# Substitutions in a minibinder against a Paenibacillus radicis DUF1266 protein

The starting design was a 77-residue minibinder that sat with helices 1 and 4 against its target, a DUF1266 domain-containing protein from Paenibacillus radicis. Every structure and outcome here reflects a computed view of the interface, not a bench measurement.

Target sequence: MIIQRLWDLSLSMTAAYGSSKDIEGLCSVKDLWKRVGSTEFQLTPQLLYGMPVYNRLEQAGVKEEVEIYLRSSFQVHNAANLHEKLESLLIGSEYVLRFIEMRKTISAMPYRERVRKLQAMKDDEQEAALYEIVMQYDLALPEAGILAFDIATYVSLCRLGAFMGFIEETDVYKRLEQSTSLARQHFSSFEQYALSSAVGVLFSNGNVNKEEVLNNYYSSLHHPYSYWRHLEWAQ

Starting design: GYDDLRRRYRFILRAYDRFFRTGDLEFPRLVESGALEDLRRSFLESDDDSDRFQRLAERFNFWYPFFTQAYRRYRRR

This is the structural model for those sequences.
């Protein structure tokens, strides 16, 4: 149960506020894996949120920051908005759906036509950049494309929602059974999942530093404090 | 010090929030005036090694790309 819950939470590692690329630098991961084998070990709220214990002034500030993040990035203001957003992510975000559509478009083209299409897109540099991402990663990604981007977002929002009091802890772990099921249905390894999530970051935001995104992808798989160093994809 | 960095960080974050919610132009002006980059430099040049400073710096680092992205989108308009 404890290991499975940590596994479920780890799916936000590639994109999430609070449990992201920092890899529990604020929560001691070094002691976590020694303690998980203890019969007395219990998951703390801090581990659920992916956050350290804050003093009262810090706590208020972090809560304001999470509120702004949920509002500005996801239009989530309350429990009802969170629920609606979580359901929409299970169906598919606009980014995942657009990636699939663009992938279908290029799969109908011979290589020369793909190159010609990119060269002809002078008028829409933003769309051309998206097609370049699809073409570059198409062969490395499973049929699900960038679905892991939505799954990581879903898990992150569950964790931040619990921090904000929008969703109860027990309901978070119940919801994470769905995200874990979806991840295992569509991906066969942490490497495959992490690449899907990283490409999703590139696809959803043309202004990100690509090198930083790929370094974070590498860290999620190989950093000594990464949860995935202590977990196996297969049950 | 820590209190100064925390106050400057929160001021920019709140301006970012108002810009997003209402179109208030204080946030773009803070970027254009150099206040954001001055703050970033202040975090990098600080010799504070306390846990609270490290946590504050990490929170700022989380937000920094959102600030720069929002400003870049604004400039394209």
């Amino acid at each position: 149960m404890i290991i499975q819950r940590l596994w479920d939470l780890s799916l936000s590692m590639t994109a999430a506020y609070g449990s992201s690329k920092d890899i529990e630098g604020l929560c001691s991961v070094k002691d976590l894996w020694k303690r998980v084998g203890s019969t007395e070990f219990q998951l703390t709220p801090q581990l659920l949120y992916g956050m350290p214990v804050y003093n009262r002034l810090e706590q208020a500030g972090v809560k304001e920051e999470v509120e702004i993040y949920l509002r500005s990035s996801f239009q989530v203001h309350n429990a009802a908005n969170l629920h609606e957003k979580l359901e929409s992510l299970l169906i598919g975000s606009e980014y995942v759906l657009r990636f699939i559509e663009m992938r279908k478009t290029i799969s109908a083209m011979p290589y020369r036509e793909r190159v010609r299409k990119l060269q002809a897109m002078k008028d829409d540099e933003q769309e051309a950049a998206l097609y370049e991402i699809v073409m570059q990663y198409d062969l490395a990604l499973p049929e699900a494309g960038i679905l892991a981007f939505d799954i990581a977002t879903y898990v992150s929002l569950c964790r931040l929602g619990a921090f904000m009091g929008f969703i109860e802890e027990t309901d978070v772990y119940k919801r994470l059974e769905q995200s874990t099921s979806l991840a295992r249905q569509h991906f066969s390894s942490f490497e495959q999942y992490a690449l899907s999530s990283a490409v999703g970051v590139l696809f959803s935001n043309g202004n990100v530093n690509k090198e930083e995104v790929l370094n974070n992808y590498y860290s999620s798989l190989h950093h000594p404090y990464s949860y995935w160093r202590h977990l196996e994809w297969a049950q | 010090g820590y209190d100064d960095l925390r106050r400057r960080y929160r001021f920019i974050l709140r301006a970012y929030d108002r810009f997003f919610r209402t179109g208030d132009l204080e946030f773009p002006r803070l970027v254009e005036s150099g206040a954001l980059e001055d703050l970033r430099r202040s975090f990098l040049e600080s010799d504070d090694d306390s846990d609270r400073f490290q946590r504050l710096a990490e929170r700022f680092n989380f937000w920094y790309p959102f600030f720069t992205q929002a400003y870049r989108r604004y400039r394209r308009r």

Binder helix 1 lay along the target helix bearing Glu64, Glu65, Ile68 and Arg71, making both salt bridges and nonpolar contacts. Binder helix 4 brought arginines to target Glu58 and Glu65, gathered its own Phe62, Trp63 and Phe66 around target Tyr69, and reached as far as target Asn205. This design served as the first lead.

## Candidate 1: D17Q

Binder Asp17, in helix 1, rested against target Ile68 and formed a salt bridge with target Arg71. Once D17Q was in the sequence, predicted affinity was far lower than the current lead's.

The candidate could not be placed reliably on the target, so its contacts were unknown. Glutamine can hydrogen bond but is longer and neutral, which suggested that the charge or the short reach of aspartate mattered here.

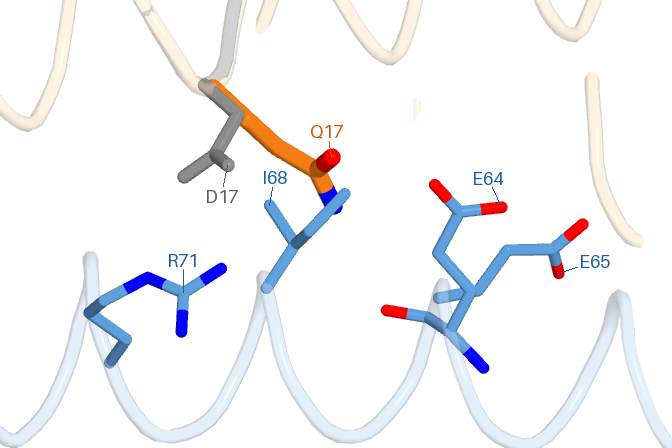
D17Q overlaid on the lead's pose, with the old side chain in gray, the new one in orange, and target Glu64, Glu65, Ile68 and Arg71 in blue. Here and below, any dashes link polar atoms that lie close in one sampled model; the text goes by what most predictions agree on, which may be fewer bonds.

## Candidate 2: R10N

Binder Arg10, also in helix 1, made a salt bridge with target Glu64. Computed affinity following R10N turned out much lower, and the lead was kept.

Asn10 found no lasting partner, and the binder shifted. Its Arg6, Arg55 and Arg59 lost touch with target Leu57, Pro52 and Val62, respectively. A short, neutral amide probably could not replace a charge pair that helped hold both helices in position.

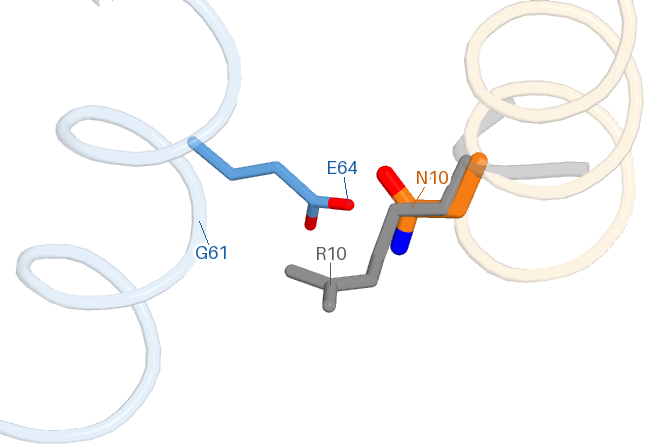
R10N shown with target Gly61 and Glu64.

## Candidate 3: L13H

Binder Leu13, in helix 1, nestled against target Glu65 and Ile68. With L13H, the binder was predicted to grip the target far worse than the current lead.

No dependable bound arrangement emerged. Histidine's flat, polar ring was plausibly a poor substitute for a branched hydrocarbon beside an isoleucine and the nonpolar stem of a glutamate.

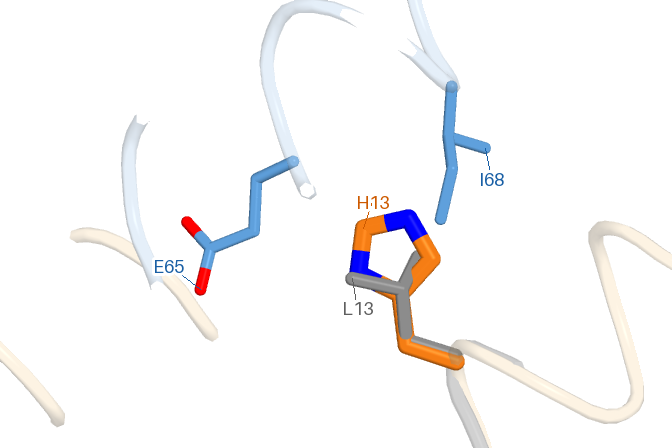
L13H superimposed on the lead's pose, beside target Glu65 and Ile68.

## Candidate 4: D17M

Here methionine replaced binder Asp17, the neighbor of target Ile68 and charge partner of target Arg71. Once D17M was in place, expected affinity fell sharply.

The binding geometry was left uncertain. Methionine could in principle suit an isoleucine, but like glutamine it offers arginine no opposite charge. Together, the two candidates pointed to the salt bridge as aspartate's main contribution.

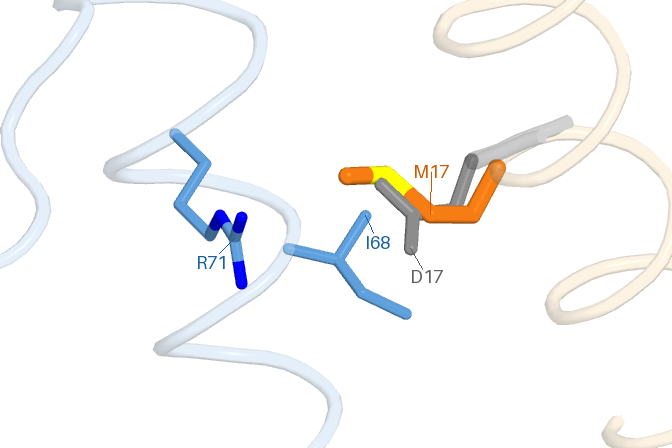
D17M shown with target Ile68 and Arg71.

## Candidate 5: R59D

Binder Arg59, in helix 4, leaned on target Val62 and paired with target Glu65. Modelled affinity following R59D came out far below the current lead's.

There was no trustworthy placement to inspect. The likely trouble was that aspartate both shortened the side chain and put a negative charge near target Glu58 and Glu65.

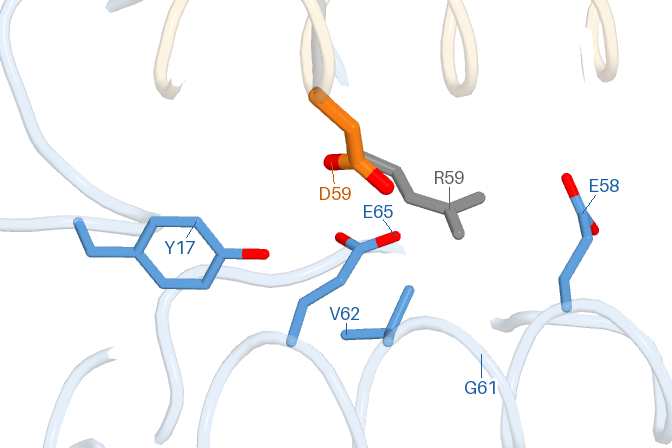
R59D overlaid on the lead's pose, with target Tyr17, Glu58, Gly61, Val62 and Glu65.

## Candidate 6: R59K

This substitution put lysine where binder Arg59 met target Val62 and Glu65. With R59K, the binder was expected to hold the target less well, so the starting design stayed the lead.

Lys59 lay against target Glu65 and kept the salt bridge, but missed Val62. Binder Tyr16 gained contact with target Ser72, and binder Pro65 with target Asn207 and Val208. Meanwhile, binder Arg6 left target Leu57, and binder Arg55 left target Pro52 and Tyr54. The penalty was milder than with aspartate, suggesting that positive charge did part of the job and arginine's reach and flat head added to it.

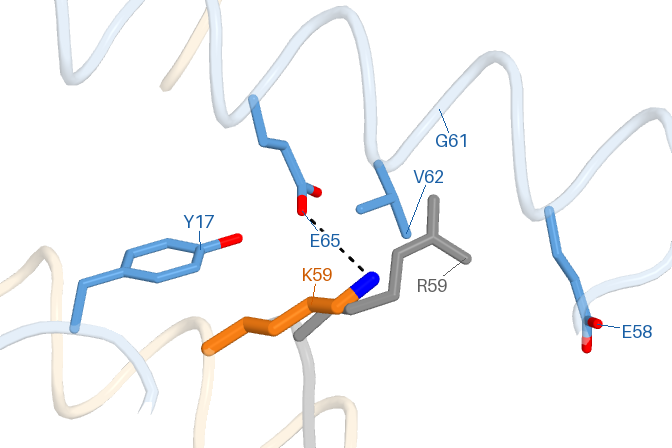
R59K among target Tyr17, Glu58, Gly61, Val62 and Glu65.

## Candidate 7: L13Y

Tyrosine took the place of binder Leu13, next to target Glu65 and Ile68. Once L13Y was introduced, computed affinity dropped far below that of the current lead.

The complex could not be modelled with confidence. A long, rigid ring may have been too bulky for the space between the helices, and its hydroxyl would have needed a partner if buried.

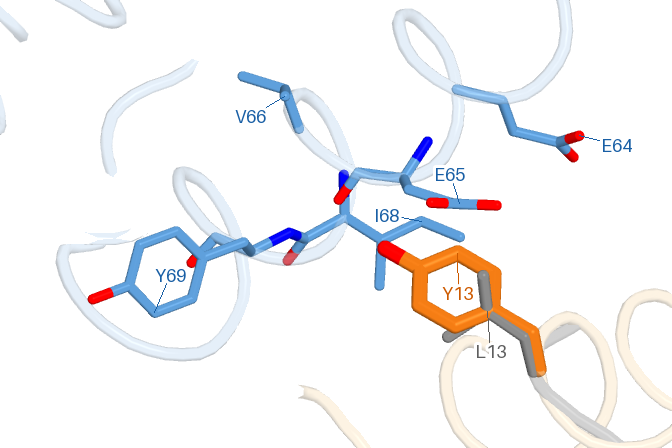
L13Y laid over the lead's pose, with target Glu64, Glu65, Val66, Ile68 and Tyr69.

## Candidate 8: L13A

This candidate trimmed binder Leu13, with its contacts to target Glu65 and Ile68, to a methyl side chain. Predicted affinity following L13A turned out much lower.

Again the binder had no convincing position. Alanine favors helices and is unlikely to clash, so the simplest reading was that it left unfilled a space that leucine had occupied.

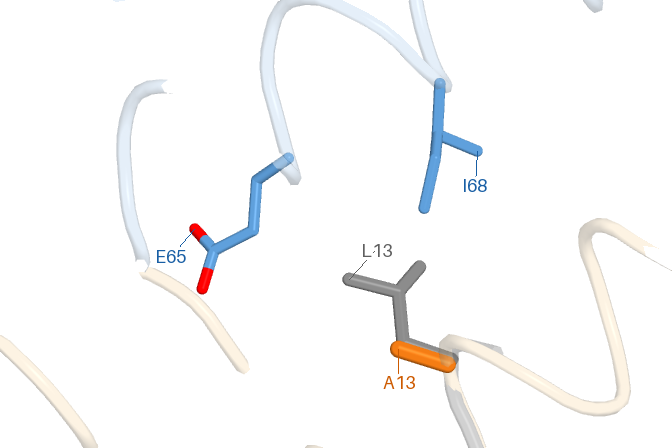
L13A overlaid on the lead's pose, next to target Glu65 and Ile68.

## Candidate 9: R6K

Binder Arg6, early in helix 1, rested on target Leu57. With R6K, the binder's modelled grip was weaker than the current lead's.

Lys6 made no persistent target contact. Binder Arg55 also came away from target Tyr54, and binder Trp63 from target Glu65. Since the charge was preserved, the difference presumably lay in arginine's length or shape.

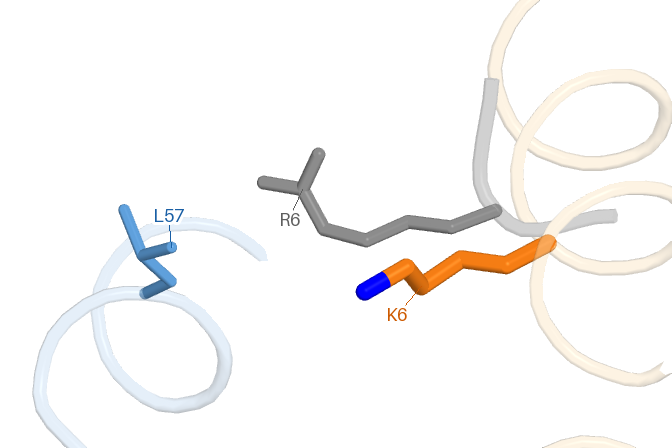
R6K shown with target Leu57.

## Candidate 10: R55E

Binder Arg55, in helix 4, lay against the target loop residues Pro52 and Tyr54 and formed a salt bridge with target Glu58. Once R55E was in the sequence, expected affinity was far lower.

No reliable docking resulted. The reversal probably turned attraction to target Glu58 into repulsion, echoing R59D one helical turn away, and may also have cost the loop contacts.

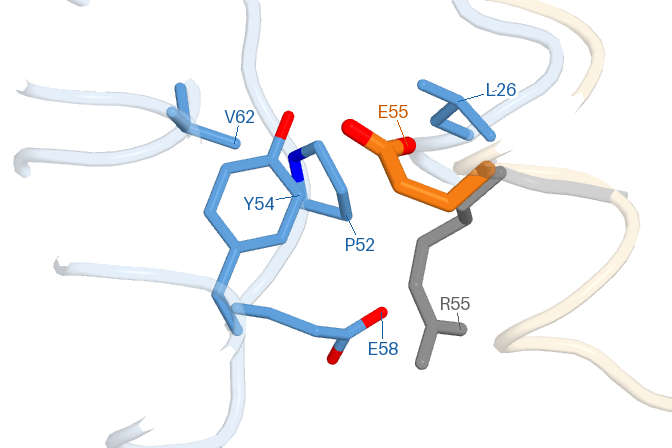
R55E superimposed on the lead's pose, with target Leu26, Pro52, Tyr54, Glu58 and Val62.

## Candidate 11: L13F

Phenylalanine replaced binder Leu13 opposite target Glu65 and Ile68. Computed affinity following L13F proved much lower, leaving the starting design as the current lead.

This candidate's placement was also unresolved. Phenylalanine lacks tyrosine's hydroxyl, so polarity alone could not account for the results here. With alanine and all three rings faring badly, the site appeared to need leucine's particular size and shape.

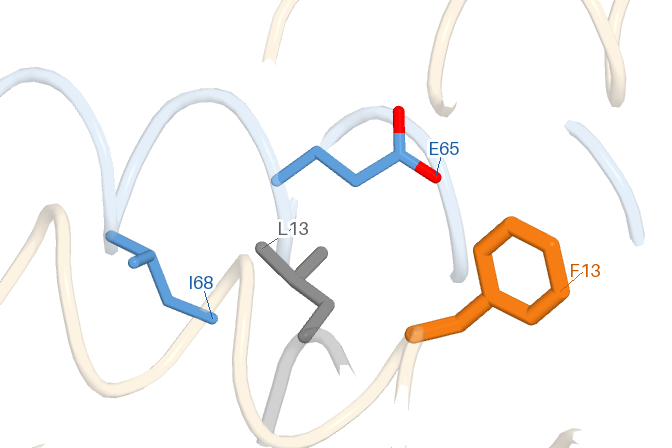
L13F laid over the lead's pose, beside target Glu65 and Ile68.

## Candidate 12: Q69N

Binder Gln69, in helix 4, was hydrogen bonded to target Asn205. With Q69N, the binder was predicted to grip the target better, and this candidate became the current lead.

Asn69 settled against the target loop residue Asn207 instead. Asparagine carries the same amide on a stem one carbon shorter, which may have let this end of the helix fit the loop more comfortably.

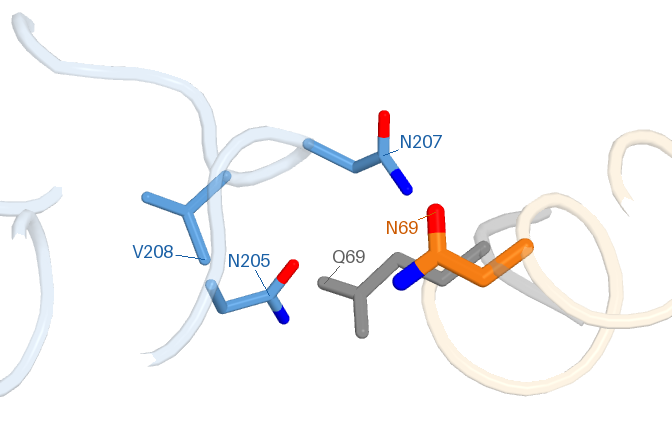
Q69N shown with target Asn205, Asn207 and Val208.

## Candidate 13: R72E

In the lead carrying Q69N, binder Arg72 of helix 4 lay against target Asn207 and hydrogen bonded to it. Once R72E was added, modelled affinity was lower, and the substitution was dropped.

Glu72 had no stable hold on the target, although binder Asn69 gained a hydrogen bond to target Asn207. That apparently did not make up for losing a long hydrogen bond donor, or for the change in charge.

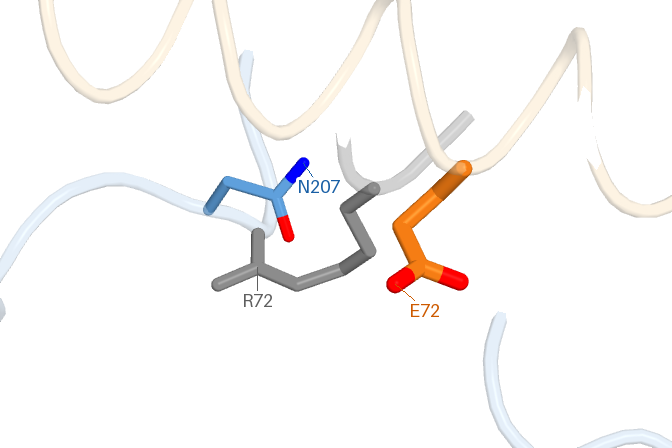
R72E beside target Asn207.

## Candidate 14: R52I

Binder Arg52, in helix 4, only grazed target Glu58. Predicted affinity following R52I turned out higher, so the current lead now carried both Q69N and R52I.

Ile52 made firmer contact with target Glu58, and binder Asn69 picked up a hydrogen bond to target Asn207. An arginine near a glutamate looks attractive on paper, but this one had formed no salt bridge with it. A compact hydrocarbon may have fitted the glutamate's stem better, though the distant hydrogen bond could also have contributed.

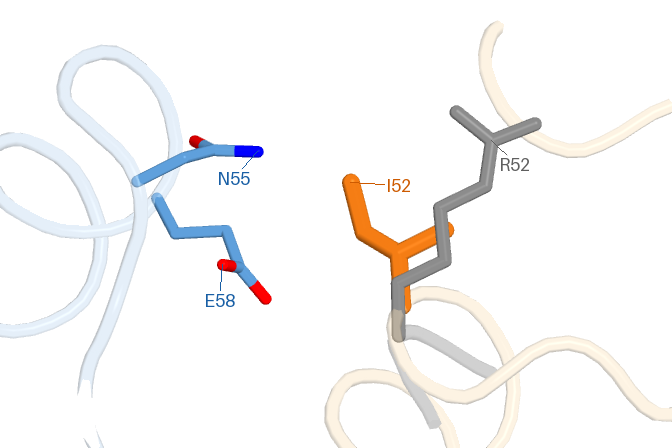
R52I shown with target Asn55 and Glu58.

## Candidate 15: F20M

Binder Phe20, in helix 1, sat against target Ser72. With F20M, the binder was expected to grip about as well as the current lead, which was retained.

Met20 kept no consistent target contact. Binder Arg10, however, moved against target Gly61, hydrogen bonded to its backbone and added a salt bridge to target Glu65. Either these gains offset the loss, or the ring had contributed little.

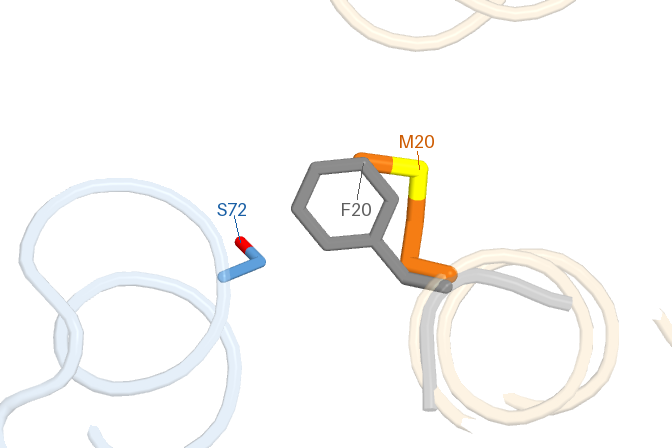
F20M next to target Ser72.

## Candidate 16: T68V

Binder Thr68, in helix 4, had no sustained contact with the target. Once T68V was in the sequence, computed affinity was essentially unchanged, and the substitution was not carried forward.

Val68 did not engage the target either. Exchanging a hydroxyl for a methyl on a similarly shaped side chain presumably mattered little away from the interface.

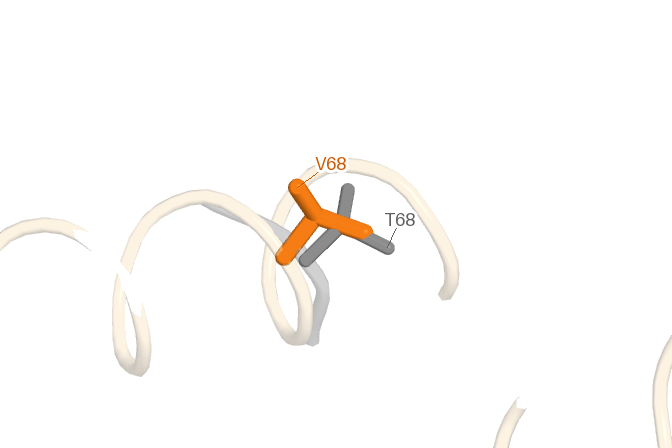
T68V, with no target residue near enough to be drawn.

## The resulting design: R52I with Q69N

The best design overall was candidate 14, combining R52I and Q69N. It was predicted to bind far better than the starting design, and its interface was modelled with confidence.

Final design: GYDDLRRRYRFILRAYDRFFRTGDLEFPRLVESGALEDLRRSFLESDDDSDIFQRLAERFNFWYPFFTNAYRRYRRR

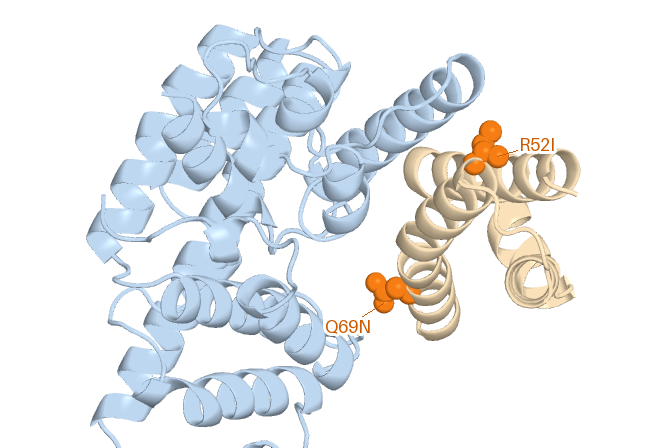
The whole final complex, with the target in pale blue, the binder in pale orange, and the side chains changed by R52I and Q69N as orange spheres.

## What this target wanted from a binder

On binder helix 1, the predictions favored a closely fitted aliphatic residue flanked by matching charges: Leu13 against target Glu65 and Ile68, Arg10 opposite target Glu64, and Asp17 opposite target Arg71. Arginine was also preferred to lysine at binder position 6, although its contact was absent from the final interface.

On helix 4, they favored binder Arg55 and Arg59 facing target Glu58 and Glu65, a compact nonpolar Ile52 beside target Glu58, and the short amide of binder Asn69 at target Asn207. Arginine did better than glutamate at binder position 72, though in the final model it was binder Arg76 that joined Asn69 at that loop. Binder Phe62, Trp63 and Phe66 stayed around target Tyr69, and binder Tyr9, Arg14 and Tyr16 kept their contacts, but none of these was substituted, so their importance remained untested.

The predictions argued against acids at binder positions 55, 59 and 72, neutral replacements at 10 and 17, and either a ring or alanine at 13. Methionine at 20 and valine at 68 were tolerated. Overall, they favored preserving the central leucine and its surrounding salt bridges while refining the fit toward both ends of helix 4.